# Mutating a nanobody against MPN domain-containing protein

Target, MPN domain-containing protein (possibly one domain of it): MELKLLKVTEPSFRSKIDGPSSVMQMMEEEAKADRECFWVLHLNTAHKVIEKELVSMGIMDQSLIHPREVFRKAVMLGTSAIITVHNHPSGALEPSKEDWKTWTRLREAGSILGINVIDNIIITPEGHYWSEKYLIL

Starting nanobody, numbered sequentially rather than by an antibody scheme: QVQLQESGGGLVQPGGSLRLSCAASGDVSTIKYVGWYRQSPGKQRELVATILKEGYTQHVYSVKGRFTISRENAKNAWYLQMNSLKPEDTGVYYCHAFFEDLDESWGQGTQVTVSS

Backbone model:
Amino acid sequence: MELKLLKVTEPSFRSKIDGPSSVMQMMEEEAKADRECFWVLHLNTAHKVIEKELVSMGIMDQSLIHPREVFRKAVMLGTSAIITVHNHPSGALEPSKEDWKTWTRLREAGSILGINVIDNIIITPEGHYWSEKYLIL
Amino acid sequence: QVQLQESGGGLVQPGGSLRLSCAASGDVSTIKYVGWYRQSPGKQRELVATILKEGYTQHVYSVKGRFTISRENAKNAWYLQMNSLKPEDTGVYYCHAFFEDLDESWGQGTQVTVSS
């Protein structure tokens, strides 16, 4: 966990998100990671990124991407909505069964907490992406 | 258990069109999404397009603007309209259904060959 990124008193990101292609563009370097990583983009009400949180690196650990951990930080940051992003180093776009389980749990928790998961996105080294909702914001 | 049957493959010239069909038998009420995948010779199976239960569609970059996934609820059928076909679209095309209980079903595949 990169504590200094989570504890900065001012947001480190100001980029507005208008859809999955802008997420892919913002995360081109992250898409090239040599192992699976899971990020949460924390958004304000104007859909600007106020924090890019690295939640898990390497083998996807369900205890690290558990709703309790994700939404604890979302509440601490004053997050209005989140987008989850993870990479597939292999270049495969399709979500796994574990991806769907994770996304479902986070969306259900977010609905209860009023911090919506507005999209879940897979990114690849080639700059391709797969979006669960393909929402234009 | 849902069974999927593809049809509509064949041999076509570059620039031509084909429409693939996927007919489902059994209970489709718990399908979360349907996808078309393809497997080119010597490569792994790859996603081409998906359509969610809610009707939203996605197409991979290489086919965006040329292929359109759709569905016909009355027939429990899904389609892939493929226009402006290129030699690199050659492969076996599979229909795939993903269910709310995280189970899945695959068709047997239909061959698409694009050559002059």

Every structure and outcome here is a computed prediction, and none rests on a binding measurement.

## Round 1: K53R

K53R, in the nanobody's CDR2, is predicted to be harmless. Neither lysine nor arginine makes a lasting contact with the target, and both are positively charged, so the interface has little to respond to. The starting design remains the template, the best design so far and the basis for the next round.

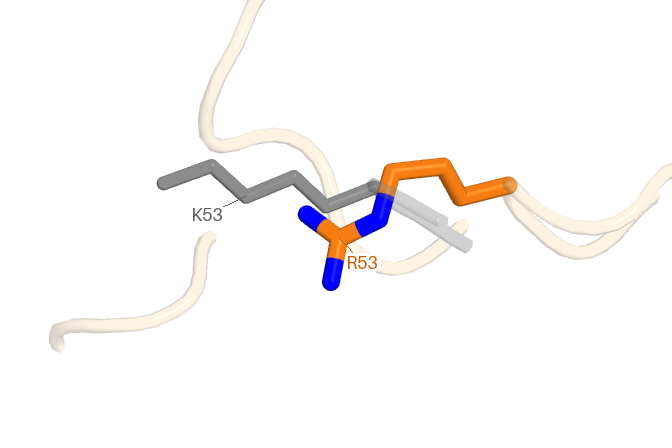
K53R, with the old side chain gray and the new one orange; target residues, blue in these close-ups, are too distant to appear here. Only one of the repeated predictions is pictured each time, with dashes for its possible hydrogen bonds; a bond that most other predictions lack is treated as absent in the text.

## Round 2: F98K and L102I

With F98K and L102I in CDR3, computed binding goes down sharply. In the template, Phe98 rests against the target's Lys97 and Trp100, and Leu102 against its Lys101, all on a helix. The variant cannot be placed on the target reliably. A new positive charge beside these lysines may be repelled, but the differently branched isoleucine could also contribute. Both mutations are dropped.

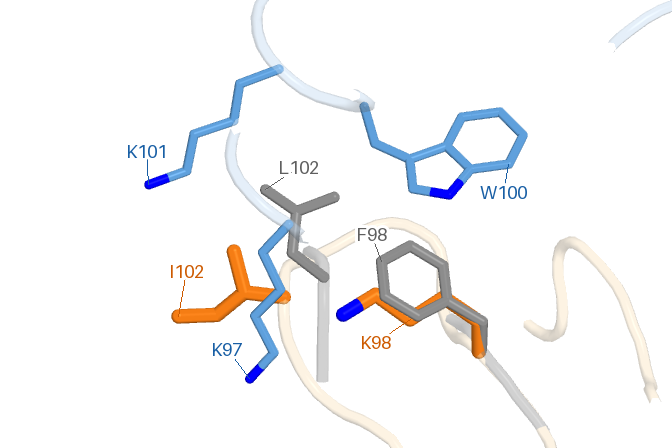
F98K and L102I with target residues Lys97, Trp100 and Lys101.

## Round 3: Y33R

Y33R, in CDR1, is predicted to diminish binding. The nanobody's Tyr33 lies against the target's Trp100, whereas the arginine variant has no dependable binding arrangement. Arginine can pair with tryptophan, but here a flexible, charged chain seems a poor substitute for a rigid ring. Tyr33 stays.

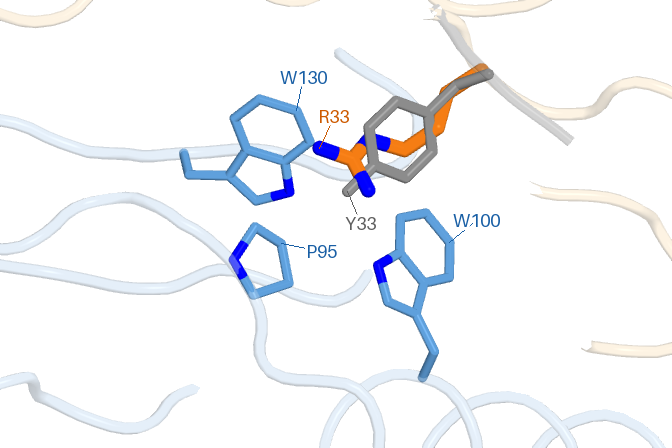
Y33R with target residues Pro95, Trp100 and Trp130.

## Round 4: Y56H and E104D

Y56H in CDR2 and E104D in CDR3 together leave computed binding about level. Tyr56 only grazes the target's Lys133, while His56 settles against the neighboring Tyr134. Glu104 brushes the target's Lys97, and the shorter aspartate loses that touch. A small gain may offset a small loss, or neither may matter much. The template is unchanged.

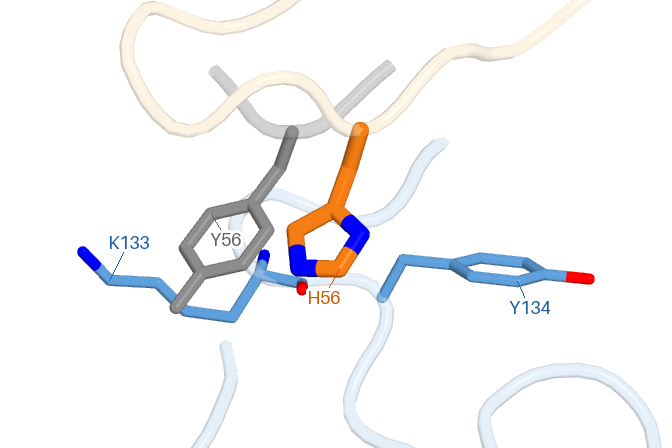
Y56H with target residues Lys133 and Tyr134.

## Round 5: T50D and L52I

The CDR2 pair T50D and L52I is predicted to be very harmful. Thr50 and Leu52 make only glancing contact with the target's Trp130 and Glu132, respectively, yet the variant has no trustworthy placement. Those light contacts hardly explain so large a loss. Aspartate may be costly to shield from water beside a tryptophan, or isoleucine may fit badly. Neither is kept.

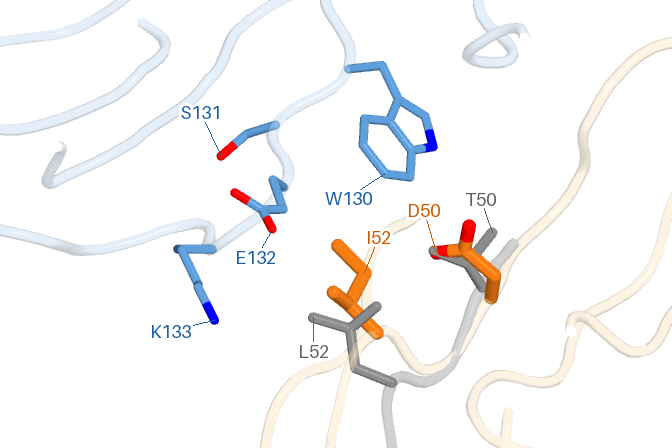
T50D and L52I with target residues Trp130, Ser131, Glu132 and Lys133.

## Round 6: L52M and K53R

Computed binding goes up with L52M and K53R, both in CDR2. Where Leu52 just skims the target's Glu132, Met52 reaches Trp100 on the target's helix and Trp130 on one of its strands. Methionine is unbranched and flexible, and its polarizable sulfur suits aromatic faces. Arg53 again has no stable contact and made no difference alone, so Met52 is the likely source of the gain. The double mutant becomes the template.

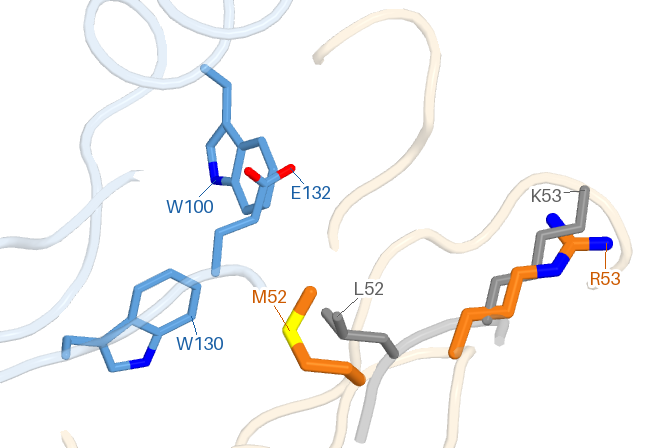
L52M and K53R with target residues Trp100, Trp130 and Glu132.

## Round 7: M52Y and F98Y

Introducing M52Y and F98Y is predicted to diminish binding severely. Met52 and Phe98 both touch the target's Trp100, and with tyrosines in their place the complex becomes uncertain. A stiff ring at 52 may not fit where methionine bends, and the extra hydroxyl at 98 may lack room or a partner. The two effects cannot be separated, and the template stands.

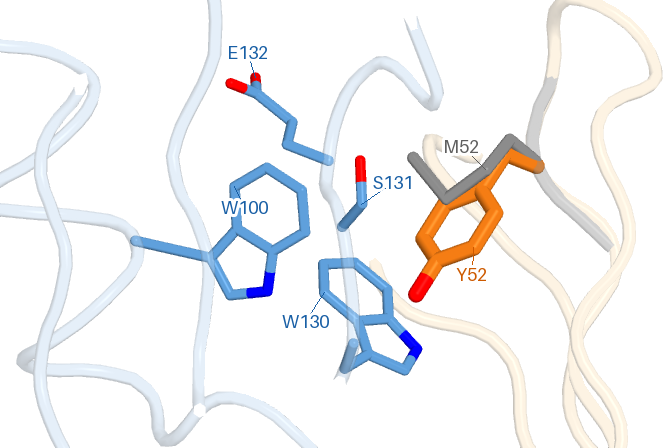
M52Y with target residues Trp100, Trp130, Ser131 and Glu132.

## Round 8: Y33W and L102F

Y33W and L102F are predicted to be harmless as a pair. Trp33 keeps the tyrosine's contact with the target's Trp100. Leu102 touches the target's Lys101 and forms a backbone hydrogen bond to Lys97; Phe102 lacks that bond but spreads along the helix, over Lys97, Trp100, Lys101 and Thr104. Wider coverage may simply balance the lost bond, a reminder that touching more of a target need not improve a design. Neither mutation is carried forward.

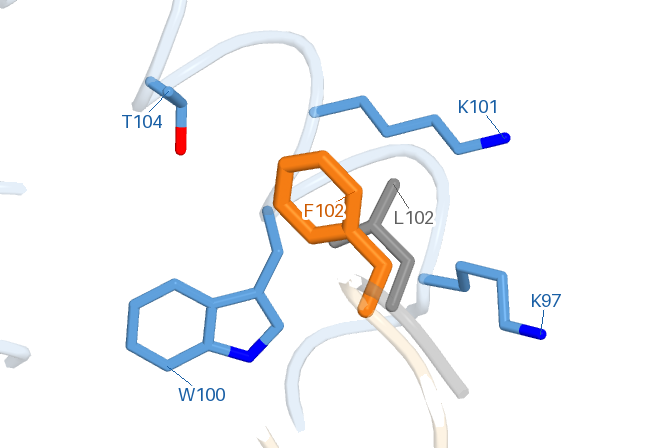
L102F with target residues Lys97, Trp100, Lys101 and Thr104.

## Round 9: K32I and Y56H

K32I in CDR1, combined with Y56H, is predicted to boost binding. Ile32 meets the target's Trp100 as Lys32 did, but offers a wholly nonpolar surface. Tyr56 leans on the target's Lys133 in this template. His56 retains that contact, adds Tyr134 and hydrogen-bonds to the backbone of Glu132, something its ring nitrogens are well suited to do.

Either mutation could be responsible, since neither is tested alone and Y56H brought no gain alongside E104D. Both enter the template.

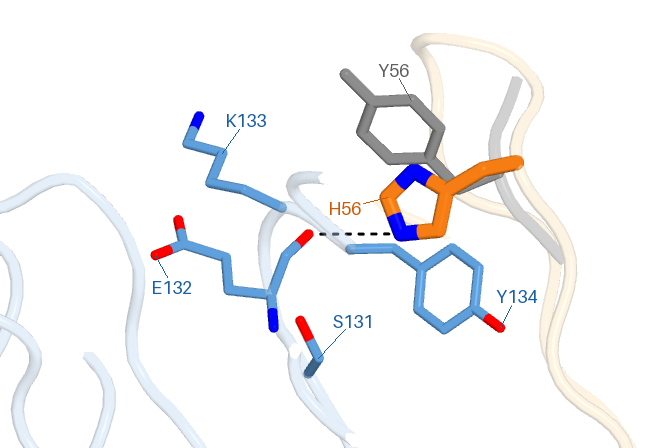
Y56H with target residues Ser131, Glu132, Lys133 and Tyr134.

## Round 10: Y33D and F98Q

Computed binding goes down steeply with Y33D and F98Q. Tyr33 and Phe98 both contact the target's Trp100, with Phe98 also meeting Lys97, and no convincing complex emerges without them. Replacing these rings with charged and polar groups probably strips the tryptophan of its hydrophobic partners, though each mutation's share is unknown. Both are discarded.

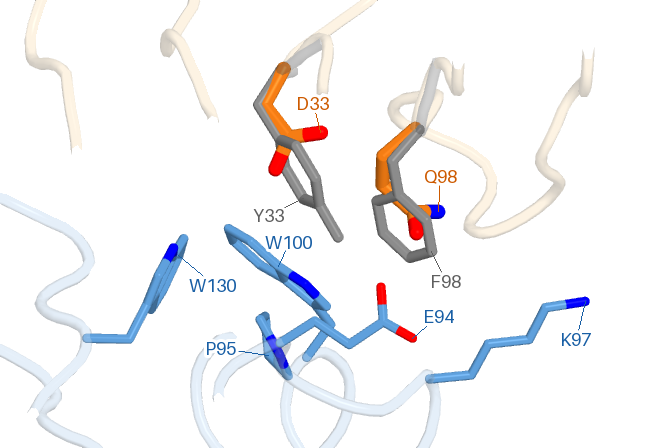
Y33D and F98Q with target residues Glu94, Pro95, Lys97, Trp100 and Trp130.

## Round 11: Y33I and H56R

Together, Y33I and H56R are predicted to be strongly harmful. They replace Tyr33, beside the target's Trp100, and His56, which engages the target's loop from Glu132 to Tyr134. The variant's position on the target is unresolved. Isoleucine may lack the ring's reach, while arginine may miss the backbone hydrogen bond and brings positive charge near Lys133. The template keeps Tyr33 and His56.

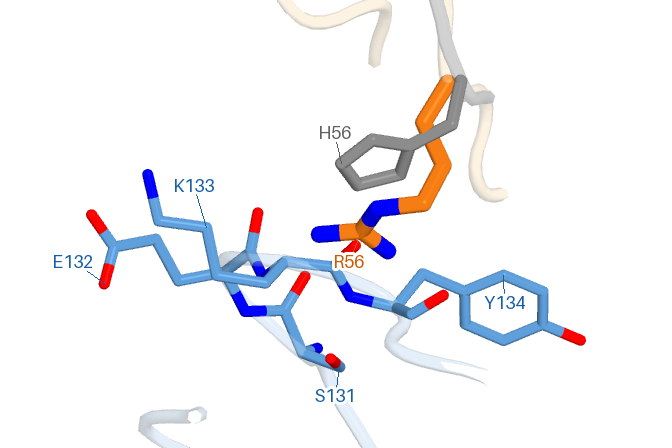
H56R with target residues Ser131, Glu132, Lys133 and Tyr134.

## Round 12: F98I

On its own, F98I is predicted to be helpful. Ile98 keeps phenylalanine's contact with the target's Trp100 and gives up the one with Lys97. New contacts appear elsewhere: the nanobody's Tyr33 now also meets the target's Trp130, and its framework residue Leu47 meets Leu93 and Glu94.

A smaller hydrophobic side chain may let the two surfaces settle more closely. That reading fits the losses in the pairs carrying lysine, tyrosine or glutamine at 98, all more polar. This variant is the new template.

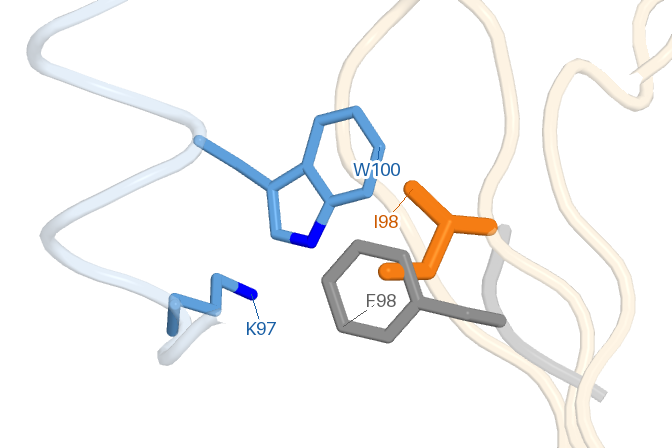
F98I with target residues Lys97 and Trp100.

## Round 13: Y33W and E104G

The combination of Y33W and E104G makes computed binding go down a long way. Tyr33 now touches both Trp100 and Trp130 of the target, and Glu104 lightly contacts Lys97; the variant finds no reliable fit. Trp33 was tolerated in round 8, so tryptophan is not ruled out in general. It may be too bulky after the intervening mutations, or glycine may loosen CDR3. The template is retained.

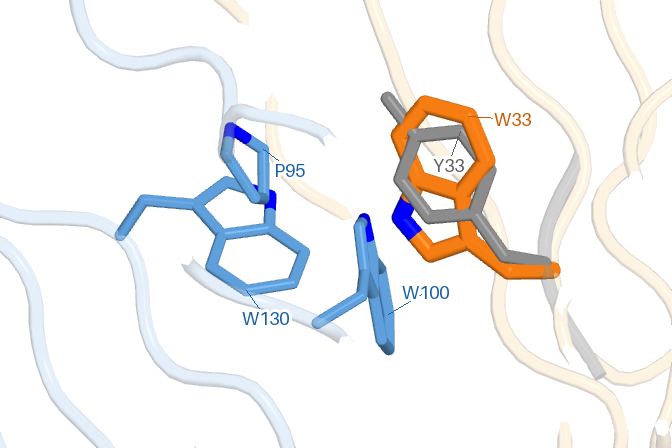
Y33W with target residues Pro95, Trp100 and Trp130.

## Round 14: Y33L and T50V

Y33L with T50V is predicted to diminish binding greatly. Besides Tyr33's contacts with the target tryptophans, the template has Thr50 lying against Trp130 and hydrogen-bonding to it. The variant's binding geometry is uncertain. Valine resembles threonine in shape but cannot make that side-chain bond, and leucine lacks tyrosine's flat face, so either could account for the loss. Neither is adopted.

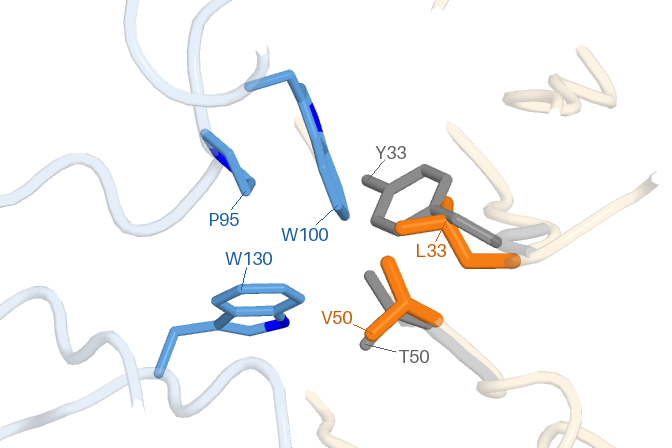
Y33L and T50V with target residues Pro95, Trp100 and Trp130.

## Round 15: Q58V and L102A

For Q58V in CDR2 and L102A in CDR3, computed binding goes down drastically. Gln58 lies along the target's Trp130 and hydrogen-bonds to the backbone of Ser131. Leu102 covers the target's Trp100 and Lys101 and has a backbone hydrogen bond to Lys97. No credible complex is found for the variant, plausibly because valine lacks glutamine's amide and alanine offers little hydrophobic surface. Both mutations are set aside.

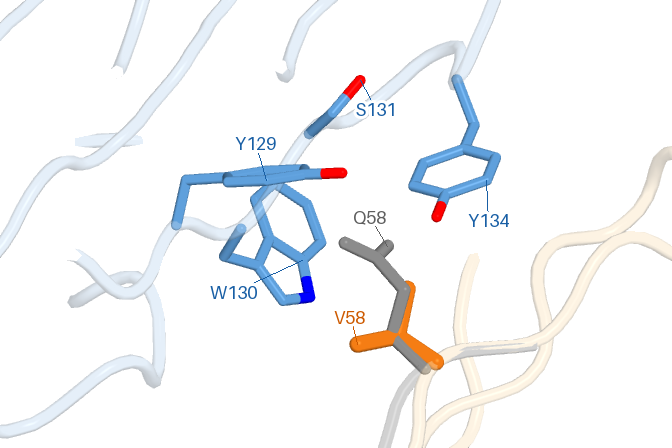
Q58V with target residues Tyr129, Trp130, Ser131 and Tyr134.

## The resulting design

The best design is the template from round 12, carrying K32I, L52M, K53R, Y56H and F98I. It is predicted to bind far better than the starting nanobody, and its interface is modelled with confidence.

Final nanobody: QVQLQESGGGLVQPGGSLRLSCAASGDVSTIIYVGWYRQSPGKQRELVATIMREGHTQHVYSVKGRFTISRENAKNAWYLQMNSLKPEDTGVYYCHAIFEDLDESWGQGTQVTVSS

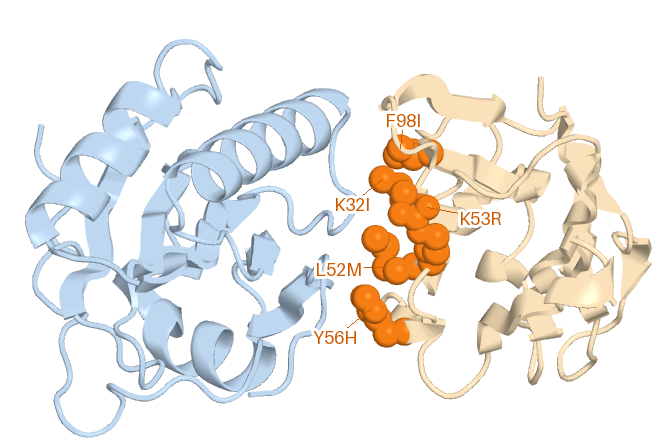
The whole final complex, with the target pale blue, the nanobody pale orange and side chains that differ from the start as orange spheres.

## What this target wants from a binder

Above all, the predictions favor well-fitted hydrophobic cover for the target's Trp100 and Trp130. On the nanobody, that means an aromatic ring at 33, most dependably tyrosine, and a flexible methionine at 52, each touching both tryptophans. Compact isoleucines at 32 and 98 and a sizeable nonpolar residue at 102 complete the surface around Trp100.

Around this center, the predictions favor well-placed polar groups. The nanobody's Thr50 hydrogen-bonds to the target's Trp130, Gln58 and His56 bond to the backbone of Ser131 and Glu132, and Glu54 forms a salt bridge with Lys133. Framework residues Tyr37 and Leu47 meet the target's loop at Leu93 and Glu94, and Tyr61 meets His128. Position 53 accepts lysine or arginine.

The predictions argue against nonaromatic residues at 33, polar or charged ones at 98, tyrosine at 52, alanine at 102, and replacing the hydrogen-bonding side chains at 50, 56 and 58. Apart from Y33R, these warnings come from paired mutations, so each is less certain for any single position.